# Minibinder variants against an alphaproteobacterial plasmid stabilization protein

The target is a plasmid stabilization protein from Alphaproteobacteria.

Target sequence: MPRLILTERAVADVERCRTFLAERDHRASTRAAAAIADALRRLTANPAIGRPVGARPPFRELVIPFGTTGYVALYTLDADDDAVVILALRHQREAGY

Starting binder sequence: SSERSIRIYPYDDNLVYVKVKLARAVDRSDLDFSVLSEALRRLGSEAHRSLNLSGSGRNLILLLVLSRPVDEEELRRAVREALRRQGIEVASD

In silico complex, binder last:
């Protein structure tokens, strides 16, 4: 199974999203963090479940449902290191990364 | 071409993923990208970057958030030069 690698940006994005929600609803922030973690773990089992995006490969996006909205993880497959690399994460309502 | 030792994958005009195959393993503490940031500023762009090394230390992953688009070949040259100035050799193509 490929390893799961989060870039420095992706780690910061997860924390940004968690903190935003925690300021409004702490219990919801815990559930959202769990939903994100579960979704990213599923990528190690099936790395191709995200849709291809961008002008050229190798980018993919995984939509992570949560409540009435959700998050989007930008990732790529790194065959050289047998890894799924999470590049960035955003809330679905954000304009971009 | 994109199969080179420095491969560049633009997501859009401003978010660019770069993979660099290194000639030998390096340690994270040996990497300083202030030279790359300066080179990009001279090309009219600022960059926020995120980087990771493979477990072997031979594959460098850069995620560049550019304030303005940079020509792919200019970006490739800037990355190679920044590494060279730090004594880090990119693998042969």

All structures and binding effects described here are computed predictions, not measurements.

## The binder's sheet and its surroundings

Trial 1, Arg49Ile in binder strand 3, ranks better and becomes the running best. Either side chain only grazes target Glu8, while binder Tyr11 loses its packing against target Val53, and binder Ser50 against target Arg9. These contacts do not explain the gain.

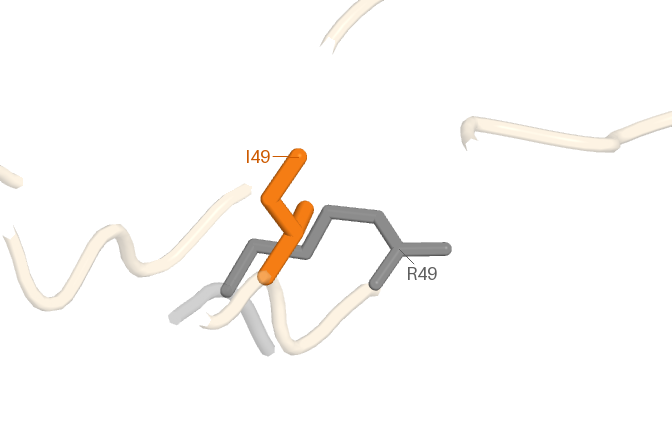
Arg49Ile, with the old side chain gray and the new one orange; target residues, blue in close-ups, are too distant to appear here. In every panel, a dashed line is a polar contact in that particular model; the text follows the consensus of the predictions, so the two can differ.

Trial 2, Leu15Arg + Ile61Lys, is predicted to weaken binding and is dropped. Leu15 in strand 2 rests on target Tyr97, and Ile61 in strand 4 on target Val85, but the variant cannot be placed reliably. Charges may suit these hydrophobic contacts poorly, though neither swap is tested alone.

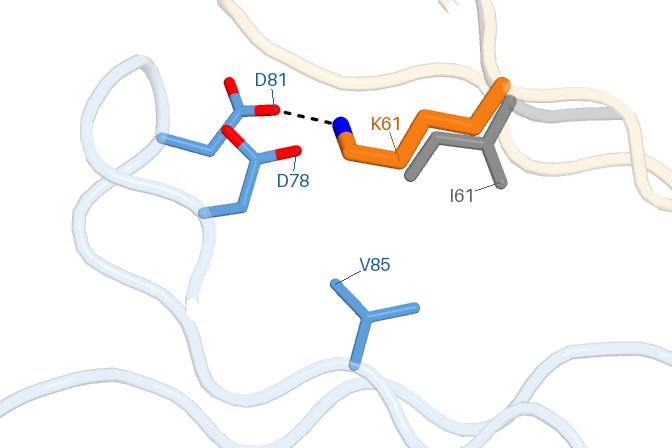
Ile61Lys, with target Asp78, Asp81 and Val85.

In trial 3, Lys19Arg + Glu72Asp ranks worse and is set aside. In strand 2, Arg19 keeps the lysine's salt bridges to target Asp78 and Asp80 and adds one to Asp81. In helix 2, Asp72 preserves the bridge to target Arg56. The loss has no evident cause in these contacts.

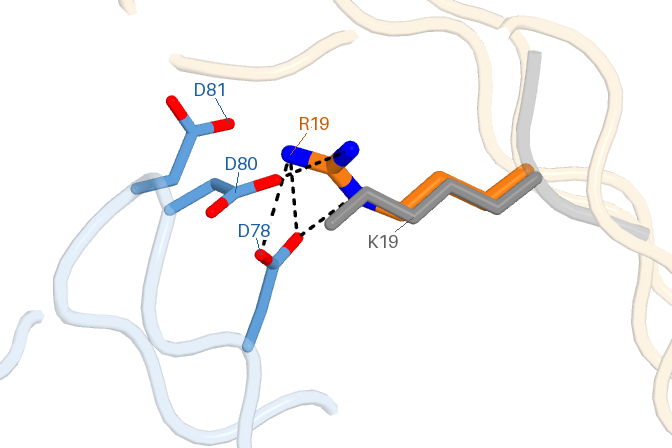
Lys19Arg, with target Asp78, Asp80 and Asp81.

Trial 4, Ile8Val + Ser50Thr, gives a predicted loss and is not kept. Position 8 in strand 1 goes from brushing target Arg56 to forming a backbone hydrogen bond with it. In strand 3, Thr50 presses against target Glu8 and Arg9, which the serine only skims. Closer contact thus need not improve a design.

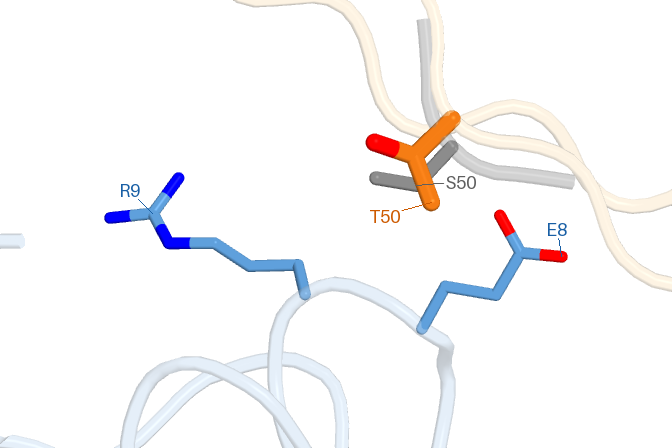
Ser50Thr, with target Glu8 and Arg9.

## The binder's loops and strand 4

Trial 5, the loop swap Asn14Arg, is predicted to strengthen binding and is carried forward. The asparagine has no steady partner, and the arginine just reaches target Tyr97. The benefit may be indirect, since binder Ser50 now packs against target Arg9, and binder Asn52 against target Ile5.

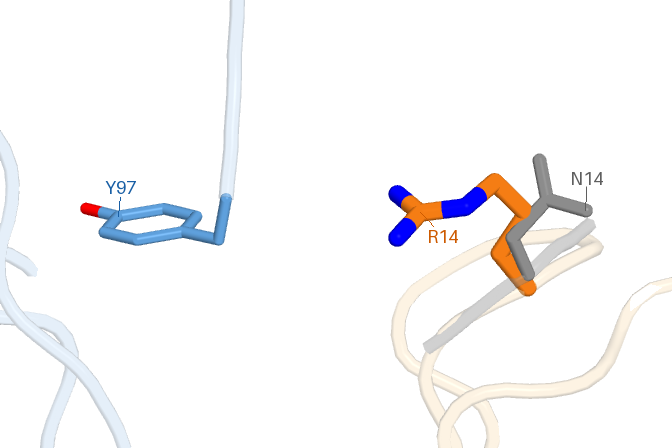
Asn14Arg, with target Tyr97.

Trial 6, Ile61Phe in strand 4, ranks far better and joins the running best. Isoleucine contacts only target Val85, whereas phenylalanine spans target Ile5, Asp78 and Val85. Binder Leu51 also gains a backbone-to-backbone hydrogen bond with target Glu8. The broad ring probably covers this partly hydrophobic patch more fully, and may help seat strand 3.

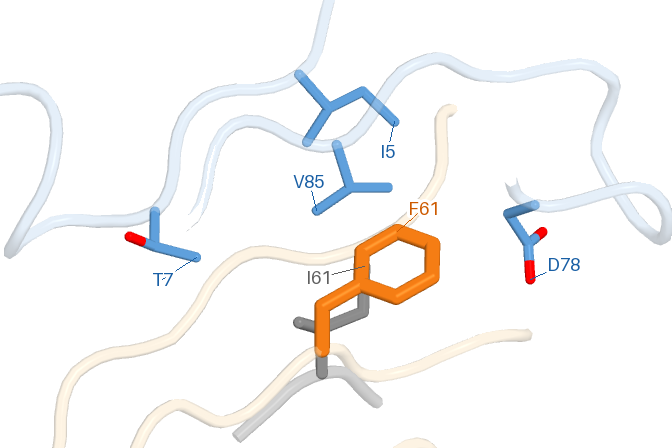
Ile61Phe, with target Ile5, Thr7, Asp78 and Val85.

In trial 7, the loop swap Ser56Lys brings a large predicted loss and is discarded. Serine hydrogen-bonds to target Asp81, but lysine finds no lasting partner despite its complementary charge. Binder Ser50 and Leu51 also lose hydrogen bonds to the target backbone. A short hydroxyl side chain seems to fit here better than a long, flexible cation.

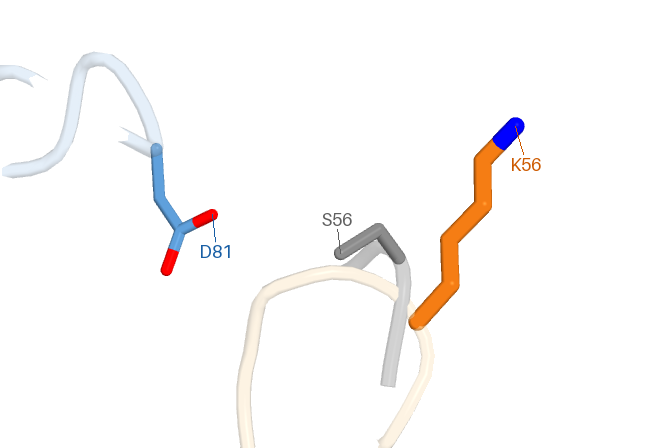
Ser56Lys, with target Asp81.

## Strand 3 and the adjoining sheet

Trial 8, Ser50Glu, ranks far worse, so serine stays. Both residues touch target Glu8 and Arg9 and hydrogen-bond to the backbone there, but glutamate puts a negative charge beside Glu8. Binder Leu51 loses its hydrogen bonds to that same residue. Repulsion and added bulk plausibly disturb the backbone pairing.

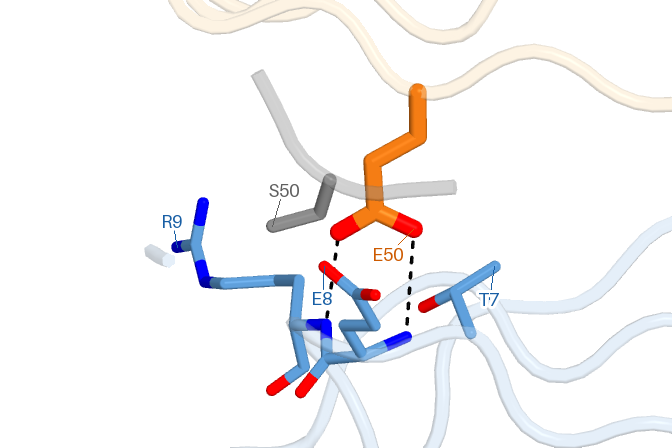
Ser50Glu, with target Thr7, Glu8 and Arg9.

Trial 9, Lys19Arg + Leu63Met, is predicted to weaken binding greatly and is dropped. In the running best, Lys19 bridges to target Asp78 and Asp80, while Leu63 in strand 4 lies against target Arg9 and Leu87. The variant's placement is too uncertain to assign contacts. Arg19 has now appeared in two losing pairs, but its own effect is not isolated.

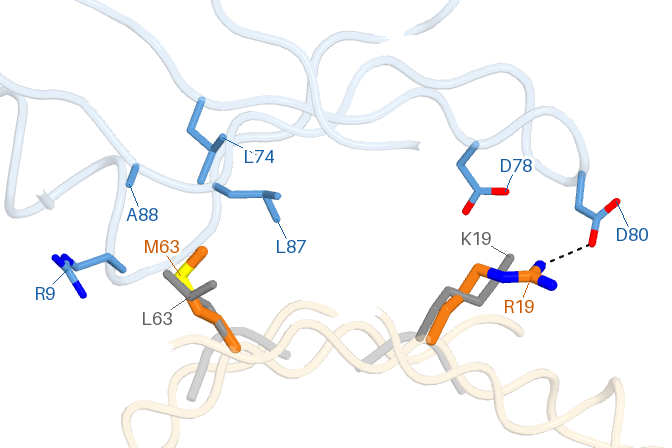
Lys19Arg + Leu63Met, with target Arg9, Leu74, Asp78, Asp80, Leu87 and Ala88.

With Asn52Phe in strand 3, trial 10 ranks far worse and is rejected. Phenylalanine retains the asparagine's contact with target Ile5 but cannot make its hydrogen bond to the target Leu6 backbone. Binder Phe61 loses contact with target Ile5, and binder Leu51 loses its backbone pairing with target Glu8. The new ring may be crowding its neighbors.

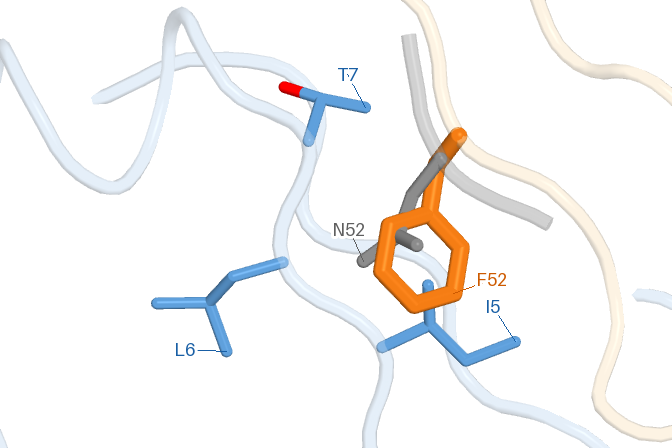
Asn52Phe, with target Ile5, Leu6 and Thr7.

Trial 11, Leu51Lys in strand 3, ranks about the same, leaving the running best unchanged. Lysine keeps the backbone hydrogen bonds to target Glu8 and adds packing and a salt bridge with it. The charge pair may only repay the cost of shedding water and ordering a flexible side chain.

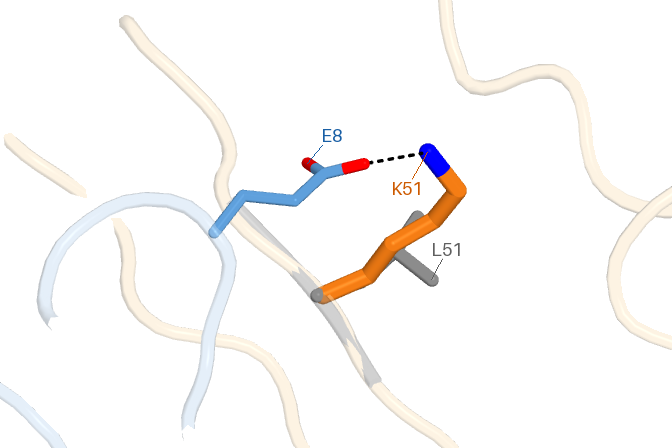
Leu51Lys, with target Glu8.

Trial 12, Arg14Phe + Ile49Arg, yields a large predicted loss and is not kept. Phe14 removes a like charge near target Arg9 but makes no steady contact. Arg49 packs and pairs its backbone with target Arg9, while binder Ser50 loses its packing and binder Leu51 its pairing with target Glu8. Strand 3 may be seated less favorably, which would agree with trial 1, though either swap could contribute.

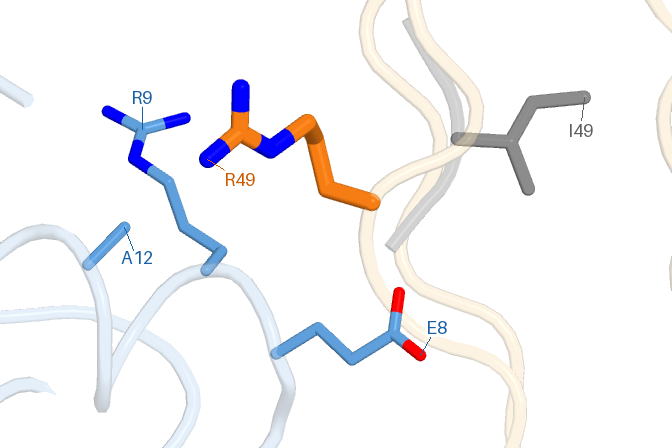
Ile49Arg, with target Glu8, Arg9 and Ala12.

Trial 13 applies Ser50Thr alone, ranks far worse and is discarded. Threonine still touches target Glu8 and Arg9 but lacks the serine's hydrogen bond to the Arg9 backbone. Binder Leu51 also loses its bonds to target Glu8. Together with trials 4 and 8, this suggests little room for more than serine.

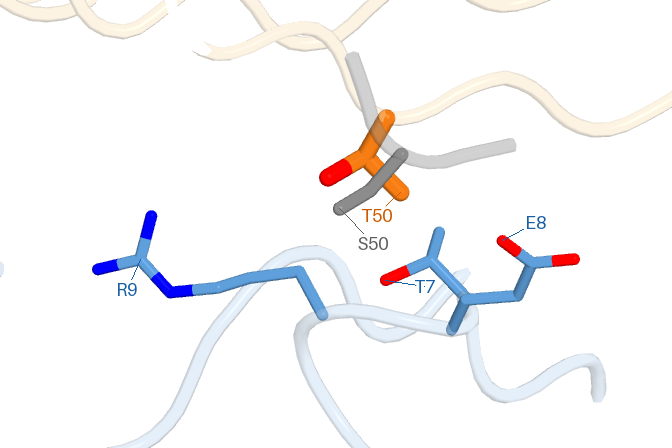
Ser50Thr, with target Thr7, Glu8 and Arg9.

## Strands 3 and 4 and helix 1

In trial 14, Phe61Arg + Leu63Tyr is predicted to weaken binding sharply, and neither swap is kept. Arg61 trades the ring's packing against target Ile5, Asp78 and Val85 for a salt bridge to Asp78. Tyr63 keeps target Leu87 but exchanges Arg9 for Thr7 and Val85. Lost hydrophobic cover may contribute, as may the loss of binder Leu51's bonds to target Glu8.

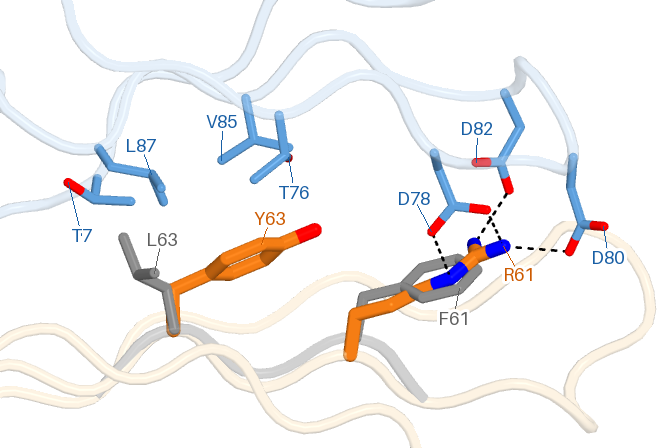
Phe61Arg + Leu63Tyr, with the old binder overlaid on the new pose and target residues including Thr7, Asp78, Val85 and Leu87.

Trial 15, Asn52Asp + Phe61Ile, ranks far worse and is set aside. Position 52 leaves target Ile5 and Leu6 for Thr7 and the Glu8 backbone, while Ile61 reaches only target Val85. Reversing the favorable swap of trial 6 probably accounts for part of the loss, and the aspartate's share is unknown.

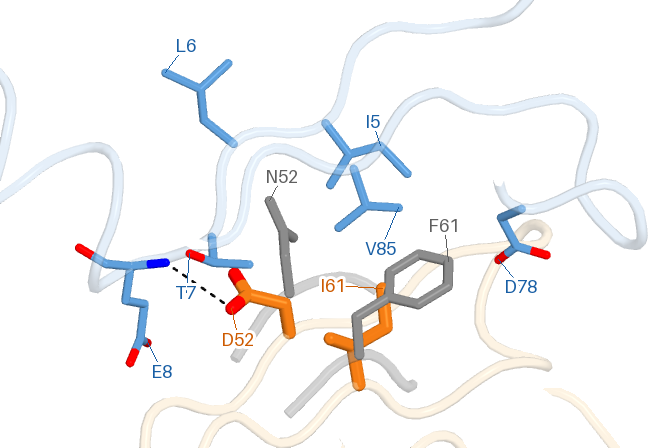
Asn52Asp + Phe61Ile, with target Ile5, Leu6, Thr7, Glu8, Asp78 and Val85.

Trial 16, Phe33Lys + Asn52Ala, gives a predicted gain and becomes the running best. In helix 1, Phe33 has no steady target contact, whereas Lys33 forms a salt bridge with target Glu8. Ala52 gives up target Ile5 and the Leu6 hydrogen bond to rest against Thr7. That bond appears dispensable in this combination, but neither swap can be credited alone.

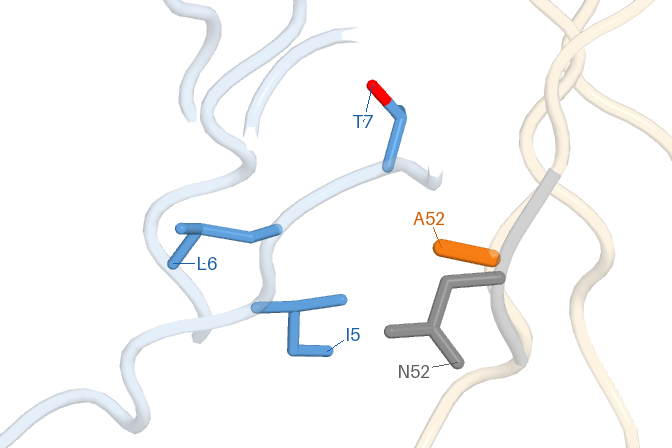
Asn52Ala, with target Ile5, Leu6 and Thr7.

Trial 17, Leu63Tyr on its own, ranks worse, so leucine remains. Tyrosine keeps the contacts with target Arg9 and Leu87 and adds Leu74 and Ala88. The contacts do not account for the loss, although a rigid ring with a polar tip may fit this largely aliphatic surface less well.

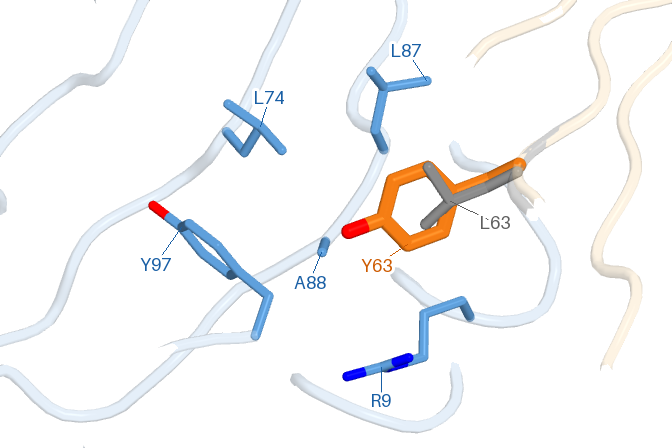
Leu63Tyr, with target Arg9, Leu74, Leu87, Ala88 and Tyr97.

## The whole interface

The best design overall comes from trial 16 and carries Asn14Arg + Phe33Lys + Arg49Ile + Asn52Ala + Ile61Phe. It ranks far better than the start, and its interface is predicted with confidence.

Final binder sequence: SSERSIRIYPYDDRLVYVKVKLARAVDRSDLDKSVLSEALRRLGSEAHISLALSGSGRNLFLLLVLSRPVDEEELRRAVREALRRQGIEVASD

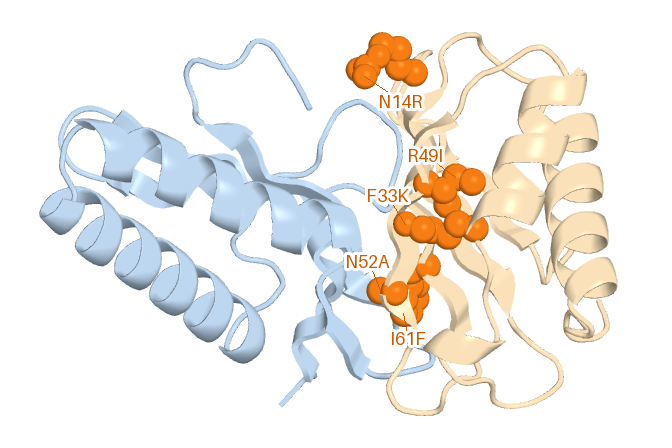
The final complex, with the target pale blue, the binder pale orange and side chains that differ from the start as orange spheres.

The predictions favor a binder sheet with aromatic and aliphatic side chains facing the target. The clearest preference is for Phe61 over target Ile5 and Val85, accompanied by Leu63 against target Arg9 and Leu87. Binder Tyr9, Tyr11 and Tyr17, never varied here, gather around target Phe59, and binder Leu15 meets target Tyr97.

Along strand 3, the predictions favor isoleucine over arginine at 49, serine at 50 and a compact residue at 52. Position 51 accepts leucine or lysine, with its backbone paired to target Glu8. Arginine is preferred to asparagine at loop position 14. Around this core, binder Lys19 and Lys21 meet the acidic patch of target Asp78 and Asp80, and binder Arg28 and Lys33 pair with target Glu8. Short polar residues at binder positions 54, 56 and 59 lie near target Asp81.

The predictions disfavor larger side chains at 50, phenylalanine at 52, lysine at 56 and tyrosine at 63. Variants with a positive charge at 15 or 61 also rank worse, though these are tested only in pairs. Added contacts or salt bridges do not reliably help, and many of the largest predicted losses coincide with broken backbone pairing between binder Leu51 and target Glu8.